# Nanobody Recognition of a Leptospiraceae Dioxygenase

Target, a dioxygenase from Leptospiraceae: MIIVEGIDYIVIPTGDLDSTVKFYSELFDFETIEERSGEFAIMGLDNVNIKLLQLSGTKGALNDTKSPVISFVLDVDDFTEAIGELESKSIQIVKGPESRDGGEFLHFLDPSGNIIEINYKES

Starting nanobody, numbered sequentially along the chain: EVQLVESGGGLVQAGGSLRLSCVASGINANLDFAAWYRQPPGNERDWVATIYSGNRVYADSVKGRFTVSRDNAKNTLYLQMNSLEPEDTATYYCWDHLRKIWGQGTLVTVSS

This is the structural model for those sequences.
């Protein structure tokens, strides 16, 4: 048995670090905690940390999959406002909205081609 | 295959109104999640409005002037454009979010 004390960060493969930092900051209000130019950025939002890891010449090493790299839960009753934000920023919605477990989810792409999920549950 | 055909574009004076239509044709053609975009001359395509399961959301530049709606019986998406301004001059495109297809576009020219 391996005892885990928590999650440090979730690693997200990144093609262009600067544009991807801007993406997560503007869309989700993540704040940069630590940055090493051309290598990585660690960003935080409340109790969630992500590490944007720049991979040379890549479009995101895991972006060939149909699976999201992360799922964010929203405190909303529908996706109307979220869709407005995604559309206004020219962010590509690639799946959904679809019903799931008493709520909805949708998938969209970050600048590196990673699939990001957002979801909510009805109250 | 599903096809989208826009119509209703034309020349209109500032302050005028136009109603655009986007007719979806083909098997199981519906516009449950669909949008209007526009491309001003020499510029990139900009989002205008989206309809999603009866909900409607608009770009800030068109709120209060434009209304998106849908007629399910006709498989048609509408864009009612009021109080038109020269900055609204663009080719307007219909986008089906579910099927990832564009229409051919309809030109709207607003003269001052």
């Amino acid at each position: 048995m391996i005892i885990v004390e928590g999650i440090d960060y979730i690693v997200i493969p990144t093609g262009d670090l600067d544009s991807t930092v801007k993406f997560y900051s503007e869309l989700f209000d993540f704040e940069t905690i630590e940055e090493r130019s051309g290598e990585f950025a660690i960003m935080g939002l409340d109790n969630v940390n992500i590490k944007l890891l720049q991979l040379s010449g890549t479009k995101g090493a895991l972006n060939d999959t149909k699976s999201p790299v992360i799922s964010f839960v929203l405190d909303v009753d529908d996706f109307t406002e979220a869709i407005g934000e995604l559309e206004s920023k020219s962010i590509q919605i690639v799946k959904g909205p679809e019903s799931r477990d008493g709520g909805e989810f949708l998938h969209f792409l970050d600048p590196s081609g990673n699939i990001i999920e957002i979801n909510y549950k009805e109250s | 295959e599903v096809q989208l055909v826009e119509s209703g574009g034309g020349l209109v004076q500032a302050g005028g109104s136009l109603r655009l239509s986007c007719v979806a044709s083909g098997i199981n053609a519906n516009l449950d999640f669909a949008a209007w975009y526009r491309q001003p001359p020499g510029n990139e395509r900009d989002w205008v409005a989206t309809i999603y399961s009866g909900n409607r959301v608009y770009a800030d530049s068109v709120k209060g002037r434009f209304t998106v709606s849908r007629d399910n019986a006709k498989n048609t998406l509408y864009l009612q454009m009021n109080s038109l301004e020269p900055e609204d001059t663009a080719t307007y495109y219909c986008w089906d979010h579910l099927r990832k297809i564009w229409g051919q576009g309809t030109l709207v020219t607003v003269s001052s």

All structures and outcomes described here were predicted by computation, and none was measured.

## 1. F33→K + Y52→M

The F33→K + Y52→M change seemed to hurt predicted binding badly relative to the parent (the best design so far, here the starting nanobody). F33 in CDR1 had rested against target I83, I93 and P97. Y52 in CDR2 had lain against target F79, T80, I83 and P97 and hydrogen-bonded to E104. The variant could not be placed reliably, perhaps because flexible side chains, one charged, covered this largely nonpolar patch less well than rings.

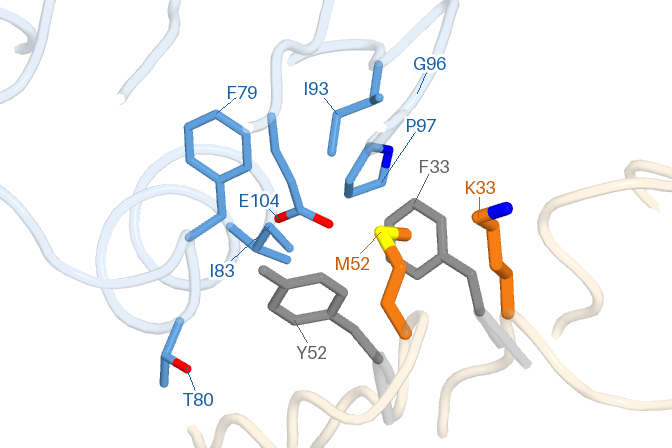
F33→K + Y52→M near target I83, I93, P97 and E104, with old side chains gray, new ones orange and target residues blue. In every panel, a dashed line is a polar contact in that particular model; the text counts only contacts that most of the models share.

## 2. Y52→G + R56→Q

Our model suggested that Y52→G + R56→Q severely hindered recognition, leaving no dependable pose. R56 in CDR2 had only grazed target T80, whereas glycine removed both the ring and the hydroxyl of Y52. The tyrosine was probably the greater loss.

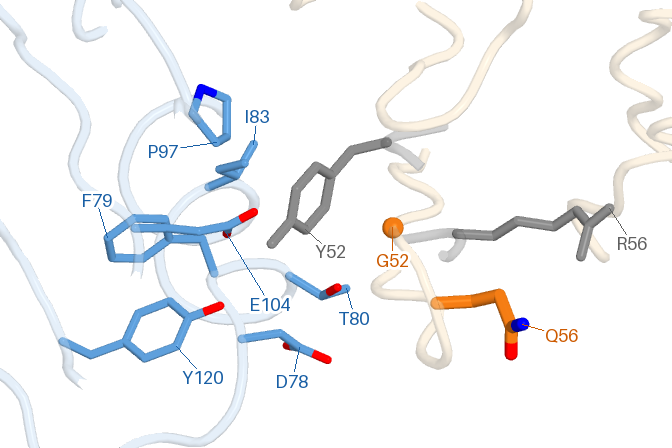
Y52→G + R56→Q near target T80, I83, P97 and E104.

## 3. Y52→P + K100→D

According to the structural model, Y52→P + K100→D sharply decreased binding, and no convincing complex formed. K100 in CDR3 had hydrogen-bonded to the backbone of target I93 and touched V94. Aspartate is shorter and oppositely charged, while proline lacks tyrosine's hydroxyl and constrains the backbone. Either change could have been responsible.

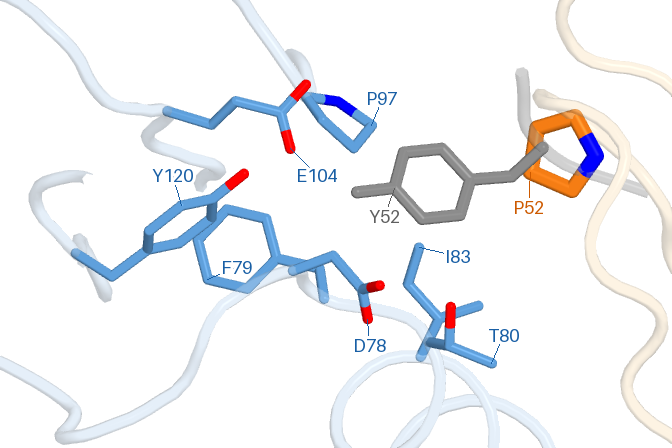
Y52→P near target I83, P97 and E104, overlaid on the parent's pose.

## 4. Y52→V + H97→S

The Y52→V + H97→S change appeared very damaging in the prediction, which gave no trustworthy pose. H97 in CDR3 had hydrogen-bonded to target E87, a helix residue also held by nanobody Y37, W47 and T50. Serine may have been too short to reach that carboxylate, and valine could not replace the bond from Y52 to target E104.

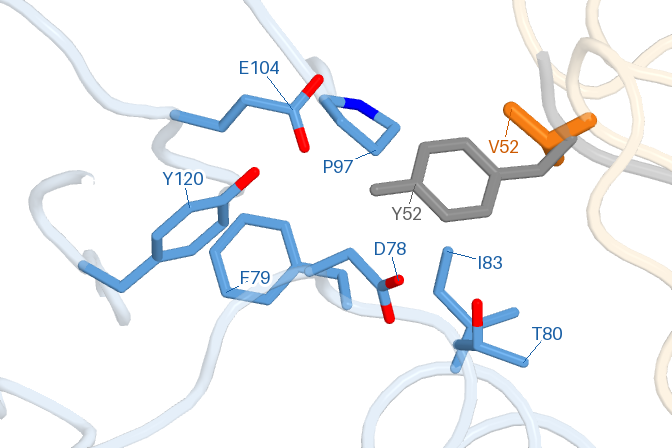
Y52→V near target I83, P97 and E104, superimposed on the parent's pose.

## 5. Y52→Q + N55→F

Our model suggested that Y52→Q + N55→F greatly weakened recognition, with the binding mode left uncertain. N55 in CDR2 had touched and hydrogen-bonded to target T80, a bond that phenylalanine's side chain cannot make. Gaining a ring at 55 apparently did not compensate for losing one at 52.

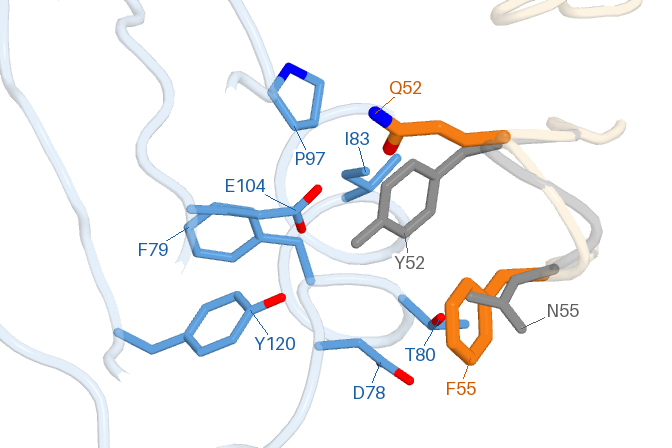
Y52→Q + N55→F near target T80, I83 and E104, laid over the parent's pose.

## 6. N55→Q + L98→R

According to the structural model, N55→Q + L98→R increased binding, and this variant became the parent. Q55 still leaned on target T80 but lost the hydrogen bond. In CDR3, L98 had made no consistent contact, whereas R98 hydrogen-bonded to the backbone of target P97. Arginine's long reach and hydrogen-bond donors suit an exposed loop carbonyl, making it the likelier source of the gain, although it was not tested alone.

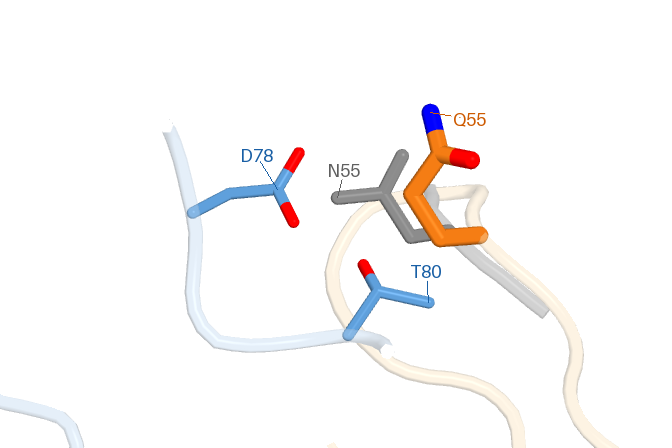
N55→Q near target D78 and T80.

## 7. Y52→V + V57→D

The Y52→V + V57→D change seemed to hurt modelled binding severely, and the pose became unreliable. In the new parent, Y52 still contacted target I83, P97 and E104, while V57 in CDR2 sat against T80 and G84 on the target helix. Besides removing the ring, the variant may have forced a charge into that close contact.

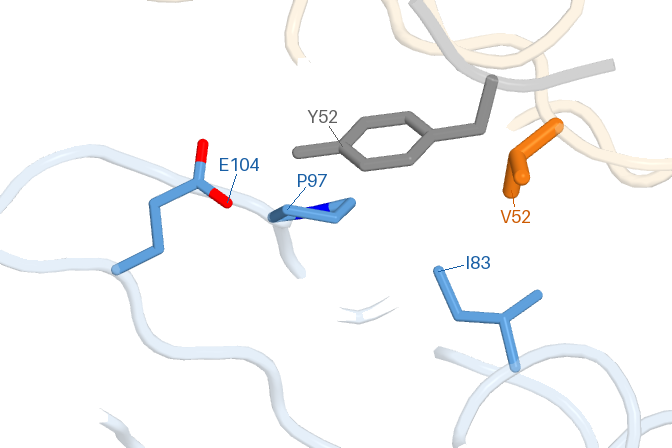
Y52→V near target I83, P97 and E104.

## 8. F33→S + T50→L

Our model suggested that F33→S + T50→L strongly impaired recognition, yielding no credible arrangement. Serine offered little to cover target I83, I93 and P97. T50 in CDR2 had hydrogen-bonded to target E87, and leucine replaced its hydroxyl with nonpolar bulk. Both changes plausibly mismatched the surface they faced.

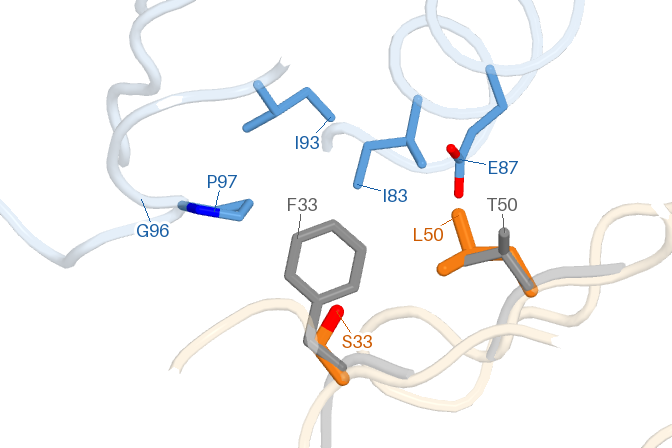
F33→S + T50→L near target I83, E87, I93 and P97, overlaid on the parent's pose.

## 9. Y52→G + R98→S

According to the structural model, Y52→G + R98→S reduced binding drastically, with no settled pose. Both long side chains had reached target P97, Y52 by stacking against it and R98 through a backbone hydrogen bond. Their small replacements probably left that loop poorly held.

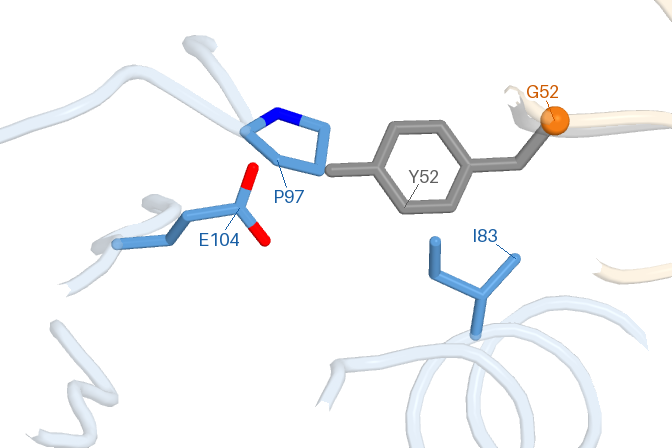
Y52→G near target I83, P97 and E104, superimposed on the parent's pose.

## 10. F33→L + V57→G

The F33→L + V57→G change looked highly harmful in the model, which could not position the nanobody with confidence. Leucine kept position 33 nonpolar but lacked the flat face that had met target I83, I93 and P97. Glycine removed the side chain lying against target T80 and G84, so the variant did not show whether leucine alone would serve.

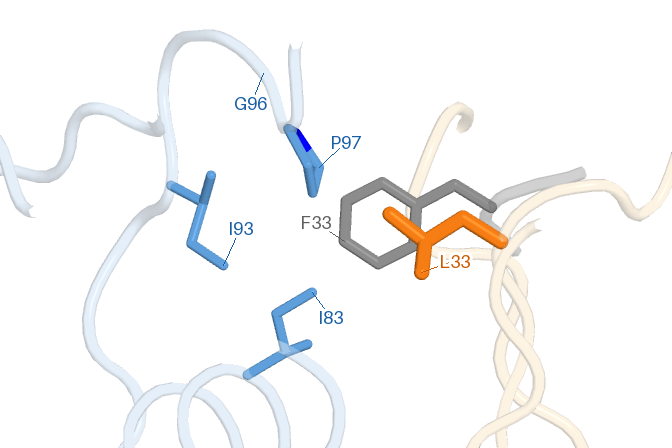
F33→L near target I83, I93 and P97.

## 11. A35→V + R98→L

Our model suggested that A35→V + R98→L greatly hindered recognition, and no reliable complex emerged. Leucine could not keep the bond from R98 to the target P97 backbone, but the starting design had held a pose with L98. Suspicion therefore also fell on position 35 in CDR1, where alanine had just brushed target E87 and valine may have crowded it.

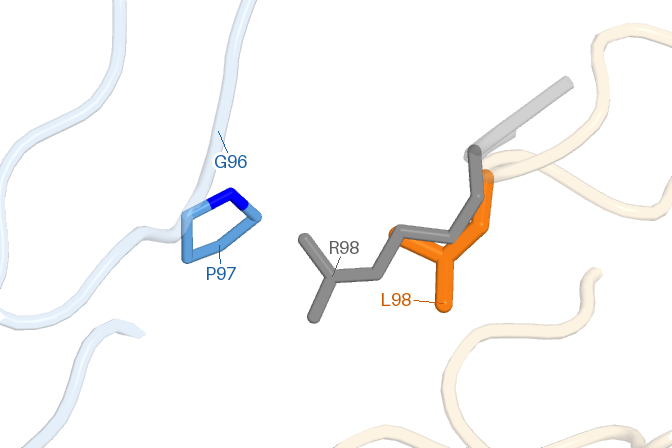
R98→L near target G96 and P97.

## 12. F33→A + R98→Y

According to the structural model, F33→A + R98→Y steeply decreased binding, leaving the orientation unresolved. Alanine removed the ring facing target I83, I93 and P97. Tyrosine can donate a hydrogen bond, but its rigid ring may not have reached the target P97 backbone as arginine had.

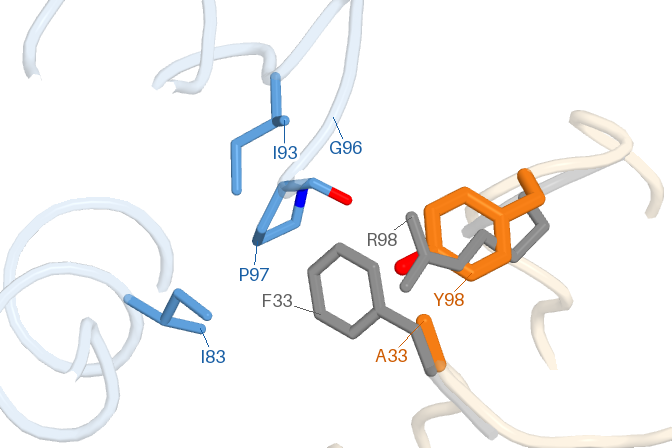
F33→A + R98→Y near target I83, I93 and P97, laid over the parent's pose.

## 13. Q55→N + R56→K

The Q55→N + R56→K change seemed to help predicted binding, and the variant became the parent, with R98 retained. Restoring N55 recovered the hydrogen bond to target T80, suggesting that the shorter amide fitted better. K56 only skimmed T80, where R56 had made no lasting contact in the parent. The recovered bond was the clearer explanation, though a contribution from lysine could not be excluded.

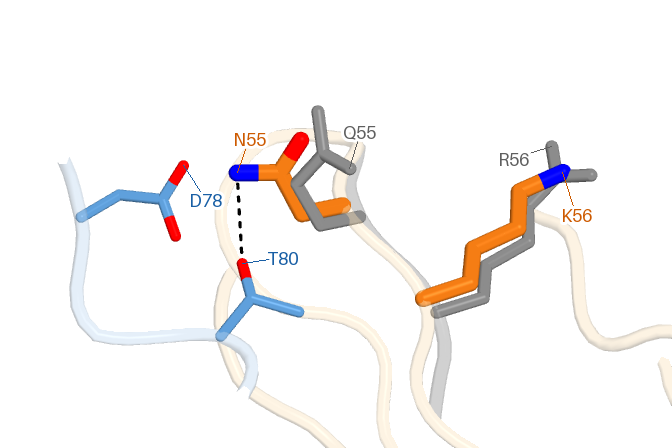
Q55→N + R56→K near target D78 and T80.

## 14. F33→A + Y52→F

Our model suggested that F33→A + Y52→F markedly hindered recognition, although a pose persisted. A33 lost the contacts with target I83 and P97. F52 kept its own contacts with both, spread onto D78, F79 and T80 and made a backbone hydrogen bond to T80, but it lacked the hydroxyl that had bound E104.

The surrounding contacts shifted too. N55 switched its hydrogen bond from target T80 to D78, V57 met T80, R98 formed a salt bridge with E104, and K100 released the I93 backbone. The new contacts apparently did not make up for those lost.

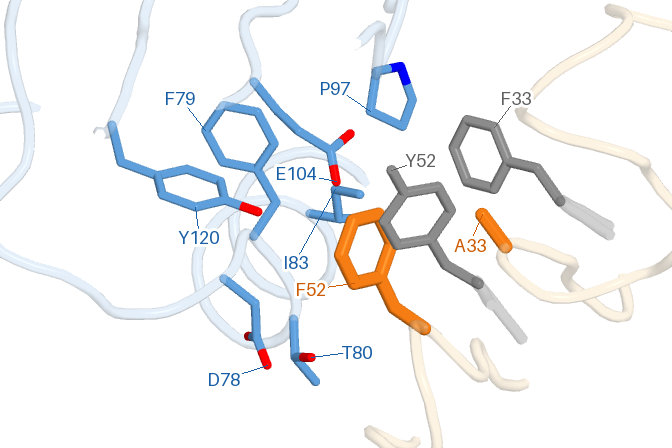
F33→A + Y52→F near target D78, T80, I83, P97 and E104.

## 15. F33→R + T50→E

According to the structural model, F33→R + T50→E greatly decreased binding, and no pose was convincing. Arginine put a charge where F33 had covered nonpolar target I83 and P97. Glutamate replaced the hydroxyl donor of T50 with a carboxylate that would probably repel target E87.

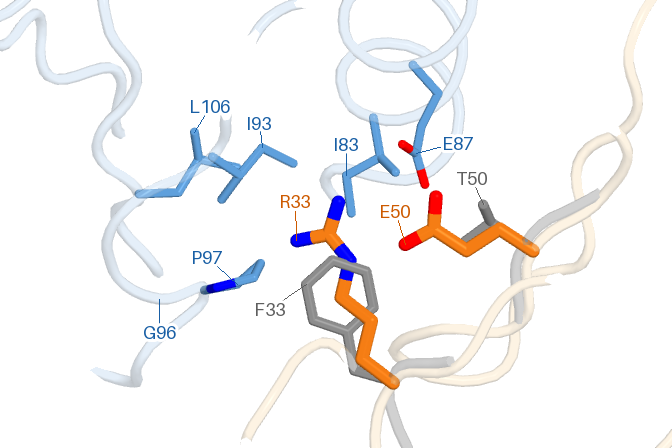
F33→R + T50→E near target I83, E87 and P97, overlaid on the parent's pose.

## 16. V57→I + R99→K

The V57→I + R99→K change seemed to do little to predicted binding, so the parent was kept. V57 had touched target G84, whereas the larger I57 met T80 and I83. Nanobody Y52 also gained contact with T80, while W47 lost G84, and these shifts may have offset one another. Position 99 in CDR3 made no persistent contact with either side chain.

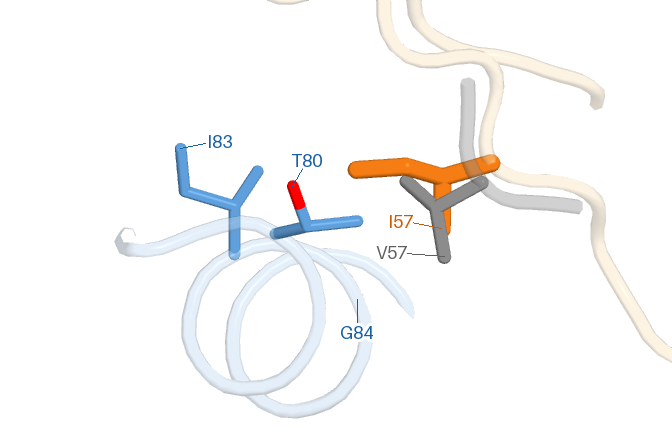
V57→I near target T80, I83 and G84.

## 17. Y52→F + R98→L

Our model suggested that Y52→F + R98→L badly disrupted recognition, with no dependable placement. The pair removed the side-chain groups that had bonded to target E104 and the P97 backbone. F52 had retained a pose in variant 14, where R98 engaged E104, but leucine could offer no such substitute.

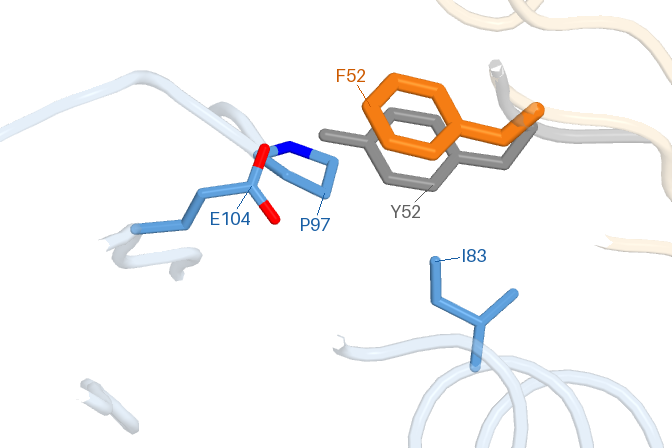
Y52→F near target I83, P97 and E104, superimposed on the parent's pose.

## 18. F33→V + V57→I

According to the structural model, F33→V + V57→I sharply lowered binding, and the pose became uncertain. I57 had been tolerated against the target helix in variant 16, which pointed to V33 as the likelier cause. Valine was probably too small to span target I83 and P97 as the ring had.

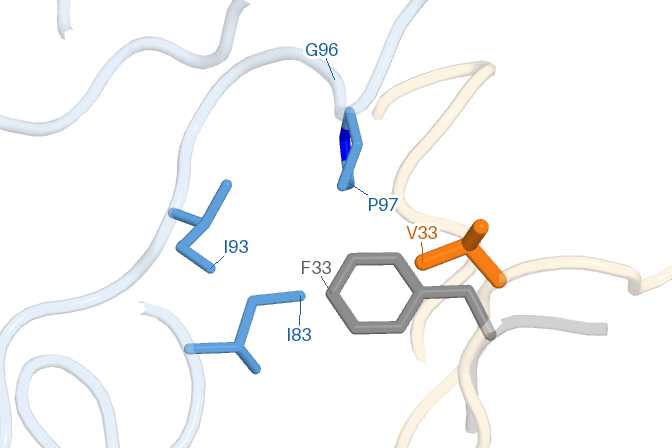
F33→V near target I83, I93 and P97.

## The resulting design and what the target favors

Variant 13 was the best overall. It differed from the start by R56→K + L98→R and was predicted to bind far better, with moderate confidence in its interface.

Final nanobody: EVQLVESGGGLVQAGGSLRLSCVASGINANLDFAAWYRQPPGNERDWVATIYSGNKVYADSVKGRFTVSRDNAKNTLYLQMNSLEPEDTATYYCWDHRRKIWGQGTLVTVSS

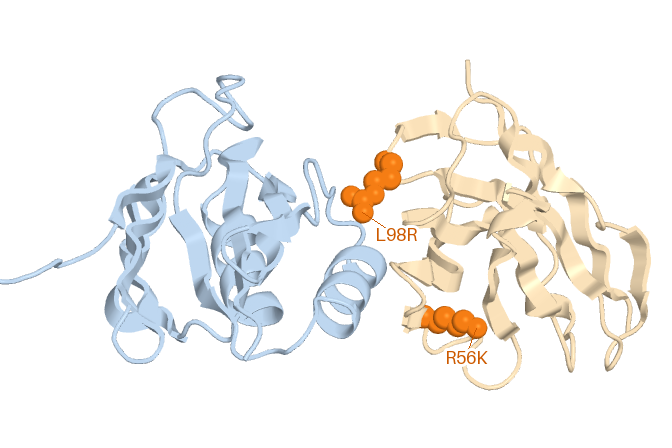
The final complex, with the target pale blue, the nanobody pale orange and side chains that differ from the start as orange spheres.

The predictions favored aromatic rings at nanobody positions 33 and 52 over target I83 and P97, specifically phenylalanine at 33 and tyrosine at 52, whose hydroxyl reached E104. Every variant that altered either fared far worse, although each also carried another change.

They also favored hydrogen-bond donors around target E87, supplied by Y37, T50 and H97, with W47 lying against the helix. The short amide of N55 suited target T80, and position 57 accepted valine or isoleucine. Long, basic side chains at 98 and 100 reached the target backbone at P97 and I93, while lysine at 56 sat at the margin.

The modelled results argued against small or charged replacements for the rings, against losing donors or adding bulk or negative charge near target E87, and against glycine or aspartate at nanobody position 57. Both predicted gains came with the aromatic center intact and a hydrogen bond formed at its edge.